# Antibody Fv variants against a bacterial DUF465 domain-containing protein

The target was a DUF465 domain-containing protein from bacteria.

Target sequence (residues cited without a prefix): MATLARSCVLLIPPTAKQEDATMQSAHLTALEAKHATLDRQISVETHRPAPDQSLLSSLKKRKLQVKQEISSL

Starting Fv (heavy chain H: and light chain L:, each numbered sequentially): VH: QVQLVQSGAEVKKPGSSVKVSCKASGGNFDSYRIHWVRQAPGQGLEWIGRIIHVHDIINYNQKFKGRATITADKSTSTAYMELSSLRSEDTAVYYCARSTREHFLYVRYWGQGTLVTVSS VL: QIQLTQSPSSLSASVGDRVTITCSASSSVKYIYWYQQKPGKAPKAWIYYTSNLASGVPSRFSGSGSGTDYTLTISSLQPEDFATYYCQQNYKGTFTFGGGTKVEIK

This is the structural model for those sequences.
Amino acid sequence: MATLARSCVLLIPPTAKQEDATMQSAHLTALEAKHATLDRQISVETHRPAPDQSLLSSLKKRKLQVKQEISSL
Amino acid sequence: QVQLVQSGAEVKKPGSSVKVSCKASGGNFDSYRIHWVRQAPGQGLEWIGRIIHVHDIINYNQKFKGRATITADKSTSTAYMELSSLRSEDTAVYYCARSTREHFLYVRYWGQGTLVTVSS
Amino acid sequence: QIQLTQSPSSLSASVGDRVTITCSASSSVKYIYWYQQKPGKAPKAWIYYTSNLASGVPSRFSGSGSGTDYTLTISSLQPEDFATYYCQQNYKGTFTFGGGTKVEIK
């Protein structure tokens, strides 16, 4: 017996307020992923034998910008 | 089950400081957005500020900026609010409260409150 | 900073009455959130995103509004609805609460 039925389930679309809440949560998720990626990039560059200070400065600036966006939500 | 347990009541003199703790349980502390809200006797709710510990983000009500310090300690899953230069009008119940990640524009879980009395 | 003005500040009503509480913002807001607080207890989230009831909130409660004017309505007041109700908004990471409306049962 198949574990998934191929039945068509009628989904009730979310209300406009539920859609907005979902979009705000998705936006926060994207910002947090971007913040984590920037953290990882900074950590990798910091631990290189000869870190590129110009790259580190731009990564830290980008991280601060993302942090400010999270703060304003 | 999410719980927020606050430190006990305090009596303070004018000009001193108080630090109220809020221990969070039931979940991942890194996902918590912890707010501090106070309520003077017979009065309404007043927002003090919020911390998002994982990102080192703290927002303050401008009224309290310079007097309130909000911090957190991940190792104990505890948030703190310190209020300095206390005055009699700072007598209030101090609440910590937590929003969920999906619904971060309001607070869903509340601590039991901590009464701080400022008198000589 | 956006200010929220609740009215009335207090009201007395009989069991079964329809009760309406207003929350007016000093400038347009997208959503209002409502909290119920009973004496000696912490507030409880009651209505979120203007009109959605929090878990466990009876269907006699409803919320509505847009722009600057928002309401909480109790269609048939019950004895357990004795409480103070607060509205709240969020603007750029800053919360503001209304002054509260105390509902008393005659």

All structures and binding outcomes described here were predicted by computation, and none was measured.

## The heavy-chain loops and CDR-L2

Trial 1, H:Asp56Glu/H:Arg101Gln, was about level by the score with the starting design, which remained the reference. H:56 hydrogen-bonded to Lys67 through its backbone, so the longer side chain could leave that bond intact. Glutamine at H:101 in CDR-H3 still lay against Leu28 and hydrogen-bonded to Thr29 but, being neutral, lost the salt bridge to Glu32. That charge pair appeared dispensable.

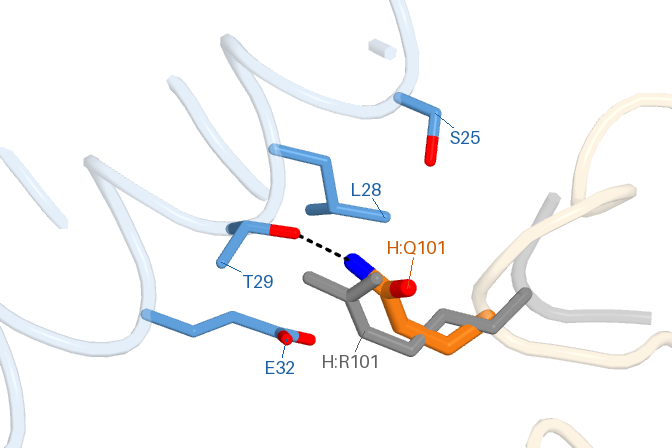
H:Arg101Gln, with the old side chain in gray, the new one in orange, and target residues Ser25, Leu28, Thr29 and Glu32 in blue. The close-ups each come from a single predicted structure, whose polar contacts are dashed; some don't hold up in repeat predictions, and the text doesn't count them.

In trial 2, H:Phe104Thr/L:Tyr49Arg was neither favored nor disfavored by the calculation. The H:Phe104 ring in CDR-H3 had rested on Gln24, Leu28 and Leu73, whereas threonine hydrogen-bonded to the Leu73 backbone. In CDR-L2, arginine gave up the tyrosine's packing against Ala21 and only grazed that residue and Lys17. H:Arg33 gained hydrogen bonds to the Ile70 and Leu73 backbones, perhaps offsetting contacts lost elsewhere with Ser71 and Asp20.

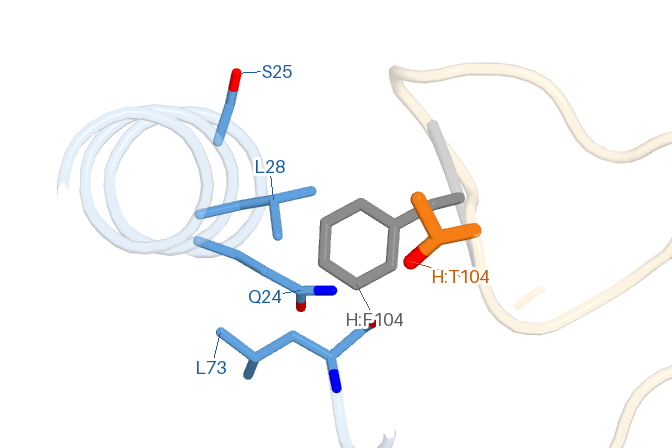
H:Phe104Thr beside target residues Gln24, Ser25, Leu28 and Leu73.

Trial 3, H:Ile52Val/L:Tyr49Asp, gave a poorer predicted binder than the reference. H:Ile52 in CDR-H2 had made slight contact with Ile70, and L:Tyr49 had covered Ala21. A carboxylate may have suited that nonpolar spot badly, or the smaller valine may have supported its loop less well. The variant could not be placed reliably on the target, so the cause stayed open.

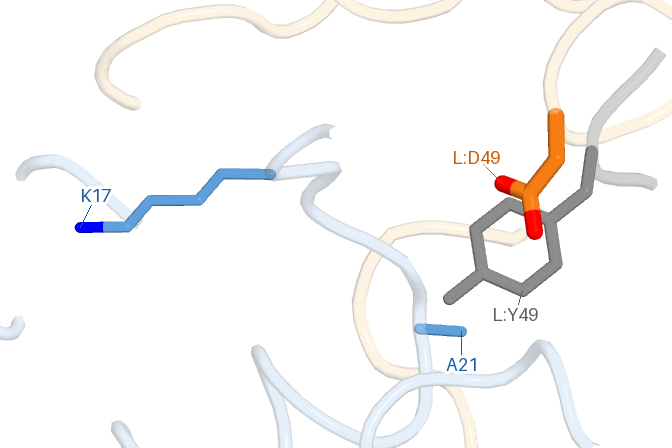
L:Tyr49Asp with target residues Lys17 and Ala21.

Trial 4, H:Ile57Leu/L:Tyr49Lys, scored much like the reference. Leucine in CDR-H2 sat against Lys67, Ile70 and Ser71 as isoleucine had, and lysine kept the contact with Ala21, plausibly through its methylene groups. H:Arg33 gained a hydrogen bond to the Leu73 backbone, while H:Asp56 lost its backbone bond to Lys67.

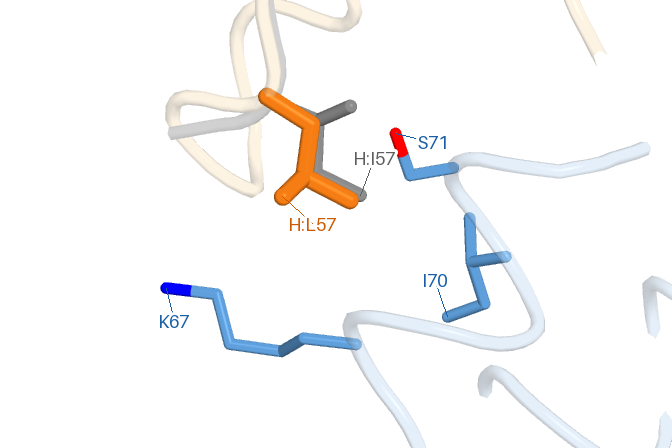
H:Ile57Leu with target residues Lys67, Ile70 and Ser71, the old binder overlaid on the new pose.

## Around the target's C-terminal end

Trial 5, H:His53Leu/L:Lys92Arg, made no clear difference to the calculation. Neither histidine nor leucine at H:53 in CDR-H2 engaged the target steadily, and arginine in CDR-L3 brushed Ser71 and Ser72 as lightly as lysine had. Again H:Arg33 gained a bond to the Leu73 backbone and H:Asp56 lost its bond to Lys67.

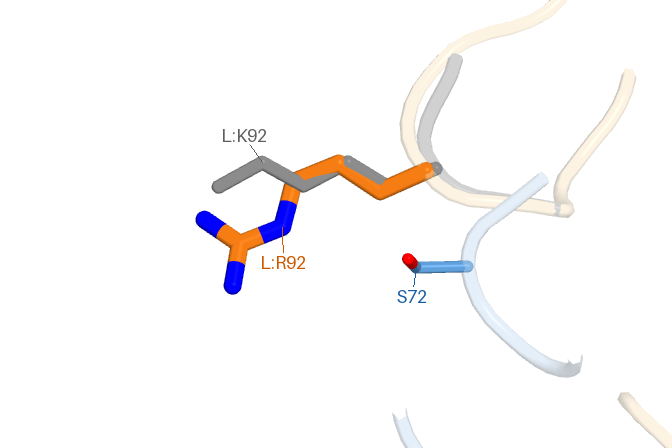
L:Lys92Arg next to target residue Ser72.

In trial 6, H:Arg50Asn/H:Phe104Tyr was inferior by the score. H:Arg50 in CDR-H2 had hydrogen-bonded to the Ser71 backbone, which the much shorter asparagine might not reach. Tyrosine added a hydroxyl to a ring that had lain against the nonpolar Leu28 and Leu73. Either mutation could have been responsible, and the modelled complex was too uncertain to separate them.

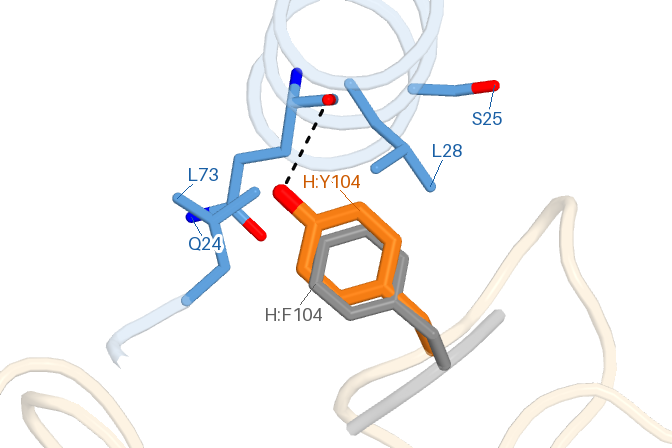
H:Phe104Tyr among target residues Gln24, Ser25, Leu28 and Leu73.

Trial 7, H:Asp56Glu/H:Leu105Met, produced a predicted binder comparable to the reference. Glutamate again preserved the backbone bond to Lys67. In CDR-H3, leucine had only skimmed Gln24 and Leu73, while the longer, more flexible methionine settled against Gln24 without evident benefit.

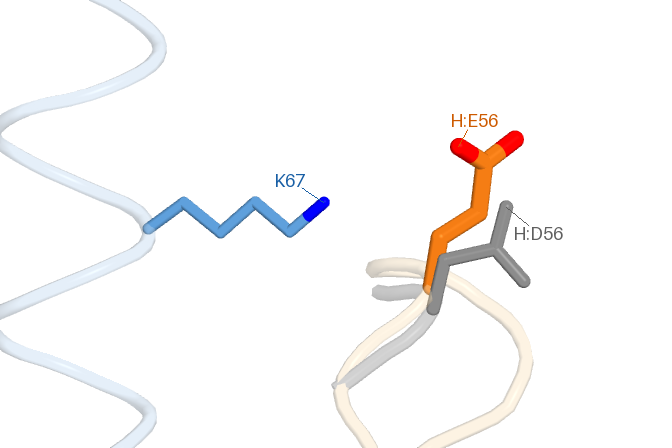
H:Asp56Glu alongside target residue Lys67.

Trial 8, H:Asn59Met/L:Tyr49Asn, left the score essentially unchanged. Methionine in CDR-H2 lost the amide's hydrogen bonds to the side chain and backbone of Ser71, and asparagine at L:49 let go of Ala21. The H:Asp56 bond to Lys67 also disappeared. Nearby arginines may have compensated, as H:Arg33 bonded to the Ile70 and Leu73 backbones and H:Arg50 gained a bond to Ser71.

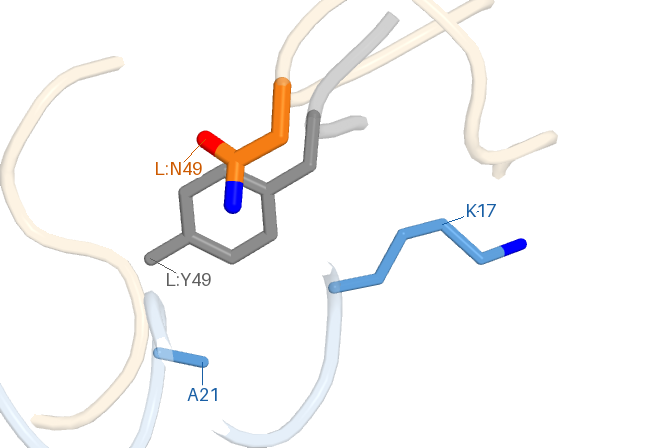
L:Tyr49Asn with target residues Lys17 and Ala21.

## CDR-H3, CDR-L3 and their neighbors

For trial 9, H:Arg33His/H:Glu102Tyr, the calculation showed no real preference over the reference. H:Arg33 in CDR-H1 had lightly touched Leu28 and Ile70, and histidine kept only the faint contact with Leu28. At H:102 in CDR-H3, tyrosine stayed on the fringe of Ala21 and Ser25, as glutamate had, so the ring added no firm packing.

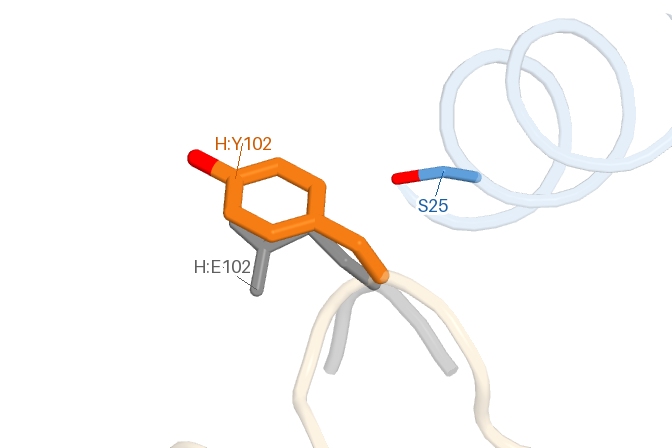
H:Glu102Tyr near target residue Ser25.

Trial 10, L:Asn90Leu/L:Gly93Thr, was strongly disfavored by the calculation. In CDR-L3, L:Gly93 had formed a backbone-to-backbone hydrogen bond with Ser72, and L:Asn90 had just reached Leu73. Glycine permits close approaches and backbone angles that a branched threonine resists, while leucine removed a polar amide. Either might have disturbed the loop, but no dependable structure emerged to test this.

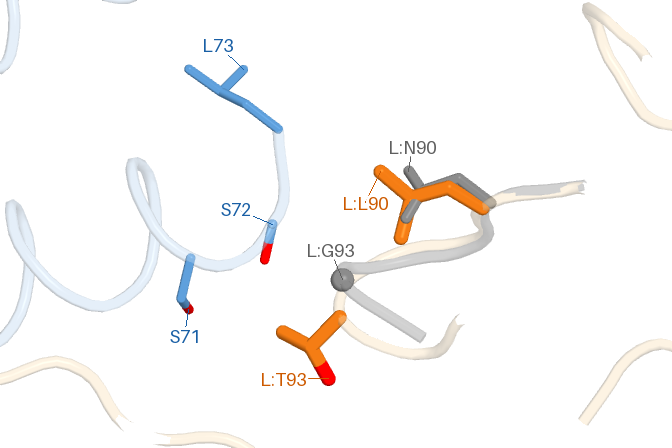
L:Asn90Leu/L:Gly93Thr with target residues Ser71, Ser72 and Leu73.

In trial 11, L:Ser51Asp/L:Lys92Arg was on a par with the reference by the score. Serine in CDR-L2 had hardly met Lys17, whereas aspartate lay against it and formed a salt bridge. Arginine at L:92 turned a glancing contact with Ser72 into closer packing. The contacts did not explain why these additions brought no gain.

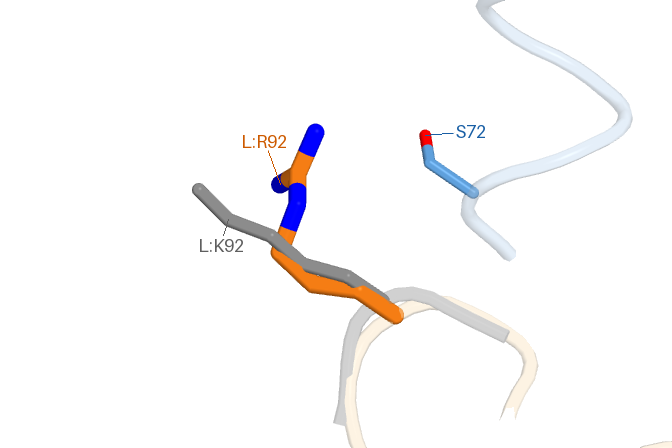
L:Lys92Arg beside target residue Ser72.

Trial 12, H:Ile57Gln/H:Phe104Trp, yielded a far poorer predicted binder. Both mutations altered hydrophobic contacts: H:Ile57 had rested on Lys67, Ile70 and Ser71, and H:Phe104 on Gln24, Leu28 and Leu73. Glutamine may have been too polar beside Ile70, or tryptophan too bulky for the space by the leucines. With no trustworthy placement of the variant, both remained inferences.

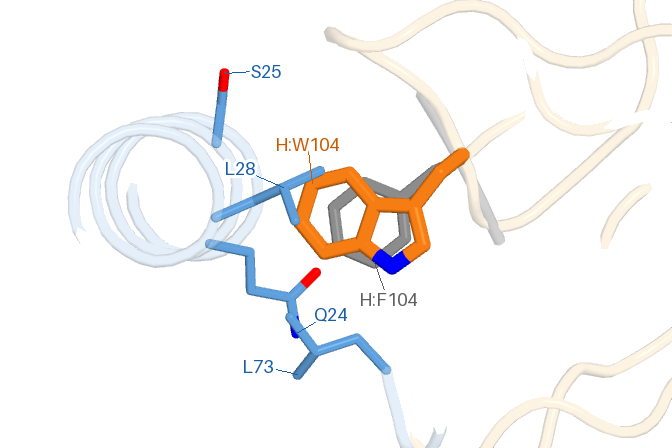
H:Phe104Trp among target residues Gln24, Ser25, Leu28 and Leu73.

Trial 13, H:Arg101Lys/L:Tyr31Phe, was neither superior nor inferior by the score. Lysine kept the salt bridge to Glu32, lost the packing against Leu28, and touched Thr29 without hydrogen-bonding to it. In CDR-L1, phenylalanine lacked the hydroxyl for the bond to Asp20 but lay across Lys17, Asp20 and Ala21. Neither lost hydrogen bond seemed essential.

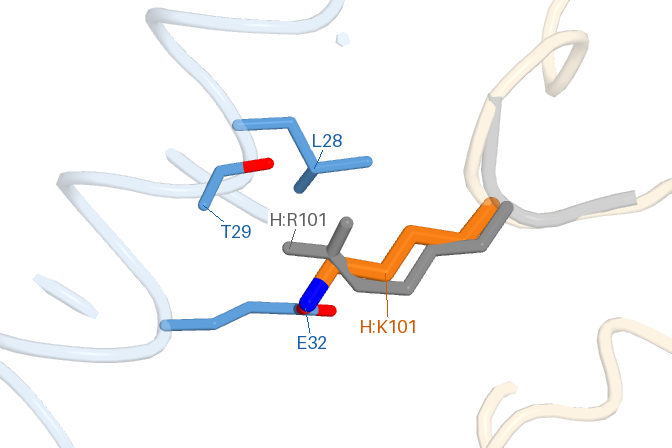
H:Arg101Lys with target residues Leu28, Thr29 and Glu32, the old binder overlaid on the new pose.

Trial 14, H:Arg101Asn/H:Leu105Thr, gave about as good a predicted binder as the reference. The short, neutral asparagine retained the Leu28 contact but neither polar link to Thr29 and Glu32. Threonine at H:105 grazed Gln24 and no longer reached Leu73. Together with trials 1 and 13, this suggested that H:101 was tolerant of changes in both length and charge.

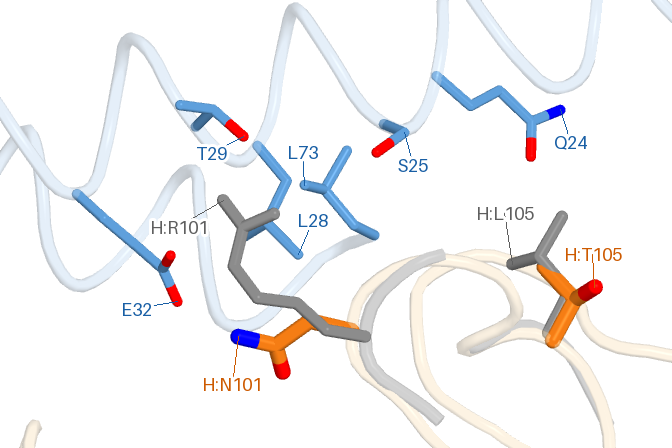
H:Arg101Asn/H:Leu105Thr with target residues Gln24, Ser25, Leu28, Thr29, Glu32 and Leu73.

In trial 15, H:Asn59His/H:Phe104Tyr was disfavored by the calculation. Histidine replaced the amide that had hydrogen-bonded to Ser71, and tyrosine again added a hydroxyl to the ring by Leu28 and Leu73. The new contacts could not be modelled with confidence. Both variants carrying H:Tyr104 had now fallen behind, which cast suspicion on that hydroxyl, although neither isolated it.

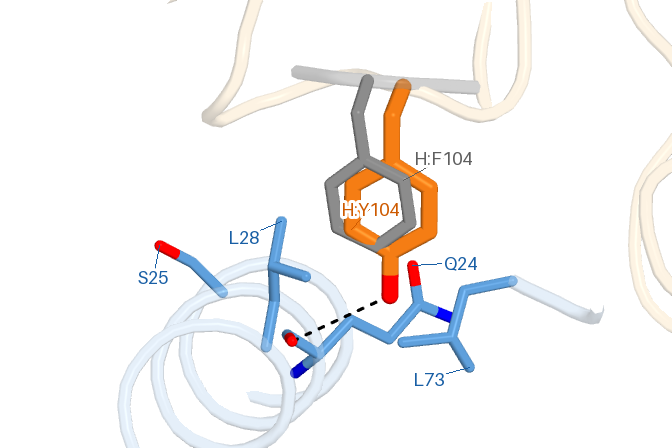
H:Phe104Tyr beside target residues Gln24, Ser25, Leu28 and Leu73.

## The surfaces around target Glu32 and Lys17

Trial 16, H:His55Tyr/L:Tyr31Asp, was superior by the score and replaced the starting design as the reference. Tyrosine in CDR-H2 kept the histidine's packing against Glu32, His35 and Ile70, though not its hydrogen bond to Glu32 in this model. Its backbone took over the bond to Lys67 from H:Asp56. Aspartate at L:31 stayed against Lys17 and formed a salt bridge with it, but gave up the hydrogen bond to Asp20 and put a like charge near that residue. The larger ring, the new charge pair or both may have produced the gain.

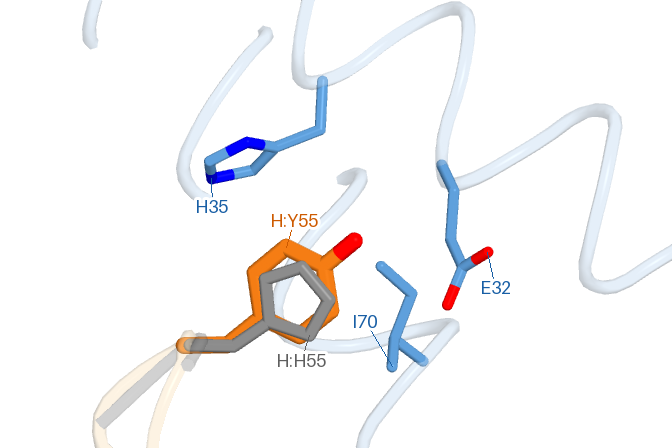
H:His55Tyr with target residues Glu32, His35 and Ile70, the old binder overlaid on the new pose.

Trial 17 added H:Ser31Tyr/H:Tyr32Asp to that reference, was favored over it by the calculation, and was carried forward. Neither original CDR-H1 residue had held a steady contact with the target. The new H:Tyr31 reached Glu32 and lay against it, while H:Asp32 remained unengaged. Elsewhere, L:Gly93 gained a backbone-to-backbone bond with Leu73, H:Arg50 lost a bond it had made to that backbone in the reference, and L:Asp31 kept its salt bridge to Lys17 but not its packing. Added cover over Glu32 was a plausible cause, though H:Asp32 could have acted through loop shape or charge.

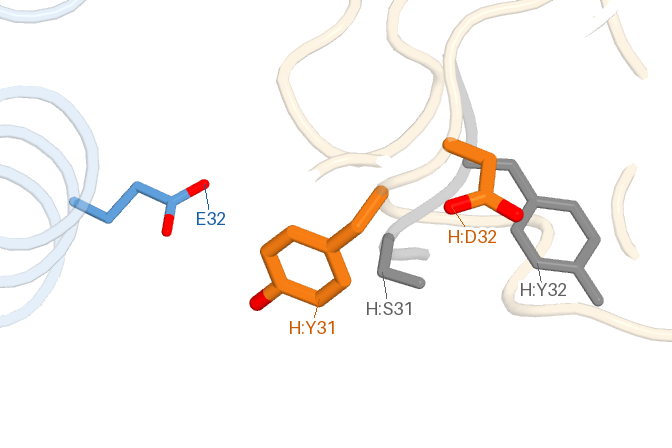
H:Ser31Tyr/H:Tyr32Asp with target residue Glu32.

## The interface as a whole

The best design was that of trial 17, carrying H:Ser31Tyr/H:Tyr32Asp/H:His55Tyr/L:Tyr31Asp. It was a far better predicted binder than the start, and its interface was modelled with moderate confidence.

Final Fv: VH: QVQLVQSGAEVKKPGSSVKVSCKASGGNFDYDRIHWVRQAPGQGLEWIGRIIHVYDIINYNQKFKGRATITADKSTSTAYMELSSLRSEDTAVYYCARSTREHFLYVRYWGQGTLVTVSS VL: QIQLTQSPSSLSASVGDRVTITCSASSSVKDIYWYQQKPGKAPKAWIYYTSNLASGVPSRFSGSGSGTDYTLTISSLQPEDFATYYCQQNYKGTFTFGGGTKVEIK

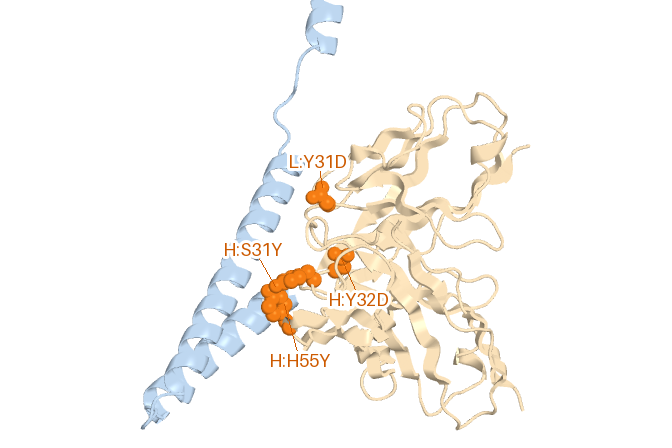
The whole final complex, with the target in pale blue, the binder in pale orange, and side chains that differ from the start as orange spheres.

The predictions favored aromatic and aliphatic side chains against the target's helices. Tyrosines at H:31 and H:55 both met Glu32, and in the final model H:Tyr55 hydrogen-bonded to it while also covering His35 and Ile70. Isoleucine or leucine suited H:57 beside Ile70, and H:Phe104 rested on Leu28 and Leu73. On the light chain, the favored designs paired an aspartate at L:31 with Lys17, although a variant bridging to Lys17 from L:51 had gained nothing.

The target's C-terminal end was held largely through its backbone, with H:Arg50 and H:Asn59 bonding to Ser71, and L:Asn90 and L:Gly93 to Leu73. The calculation favored keeping arginine at H:50, asparagine at L:90 and glycine at L:93. It allowed more freedom at H:101, accepted methionine at H:59 and threonine at H:104, and tolerated arginine, lysine or asparagine at L:49.

The predictions argued against variants with a ring larger than phenylalanine at H:104, glutamine at H:57, asparagine at H:50 or histidine at H:59, and against H:Ile52Val/L:Tyr49Asp and L:Asn90Leu/L:Gly93Thr. Because mutations were always tried in pairs, these preferences were firmer for the combinations than for any single residue.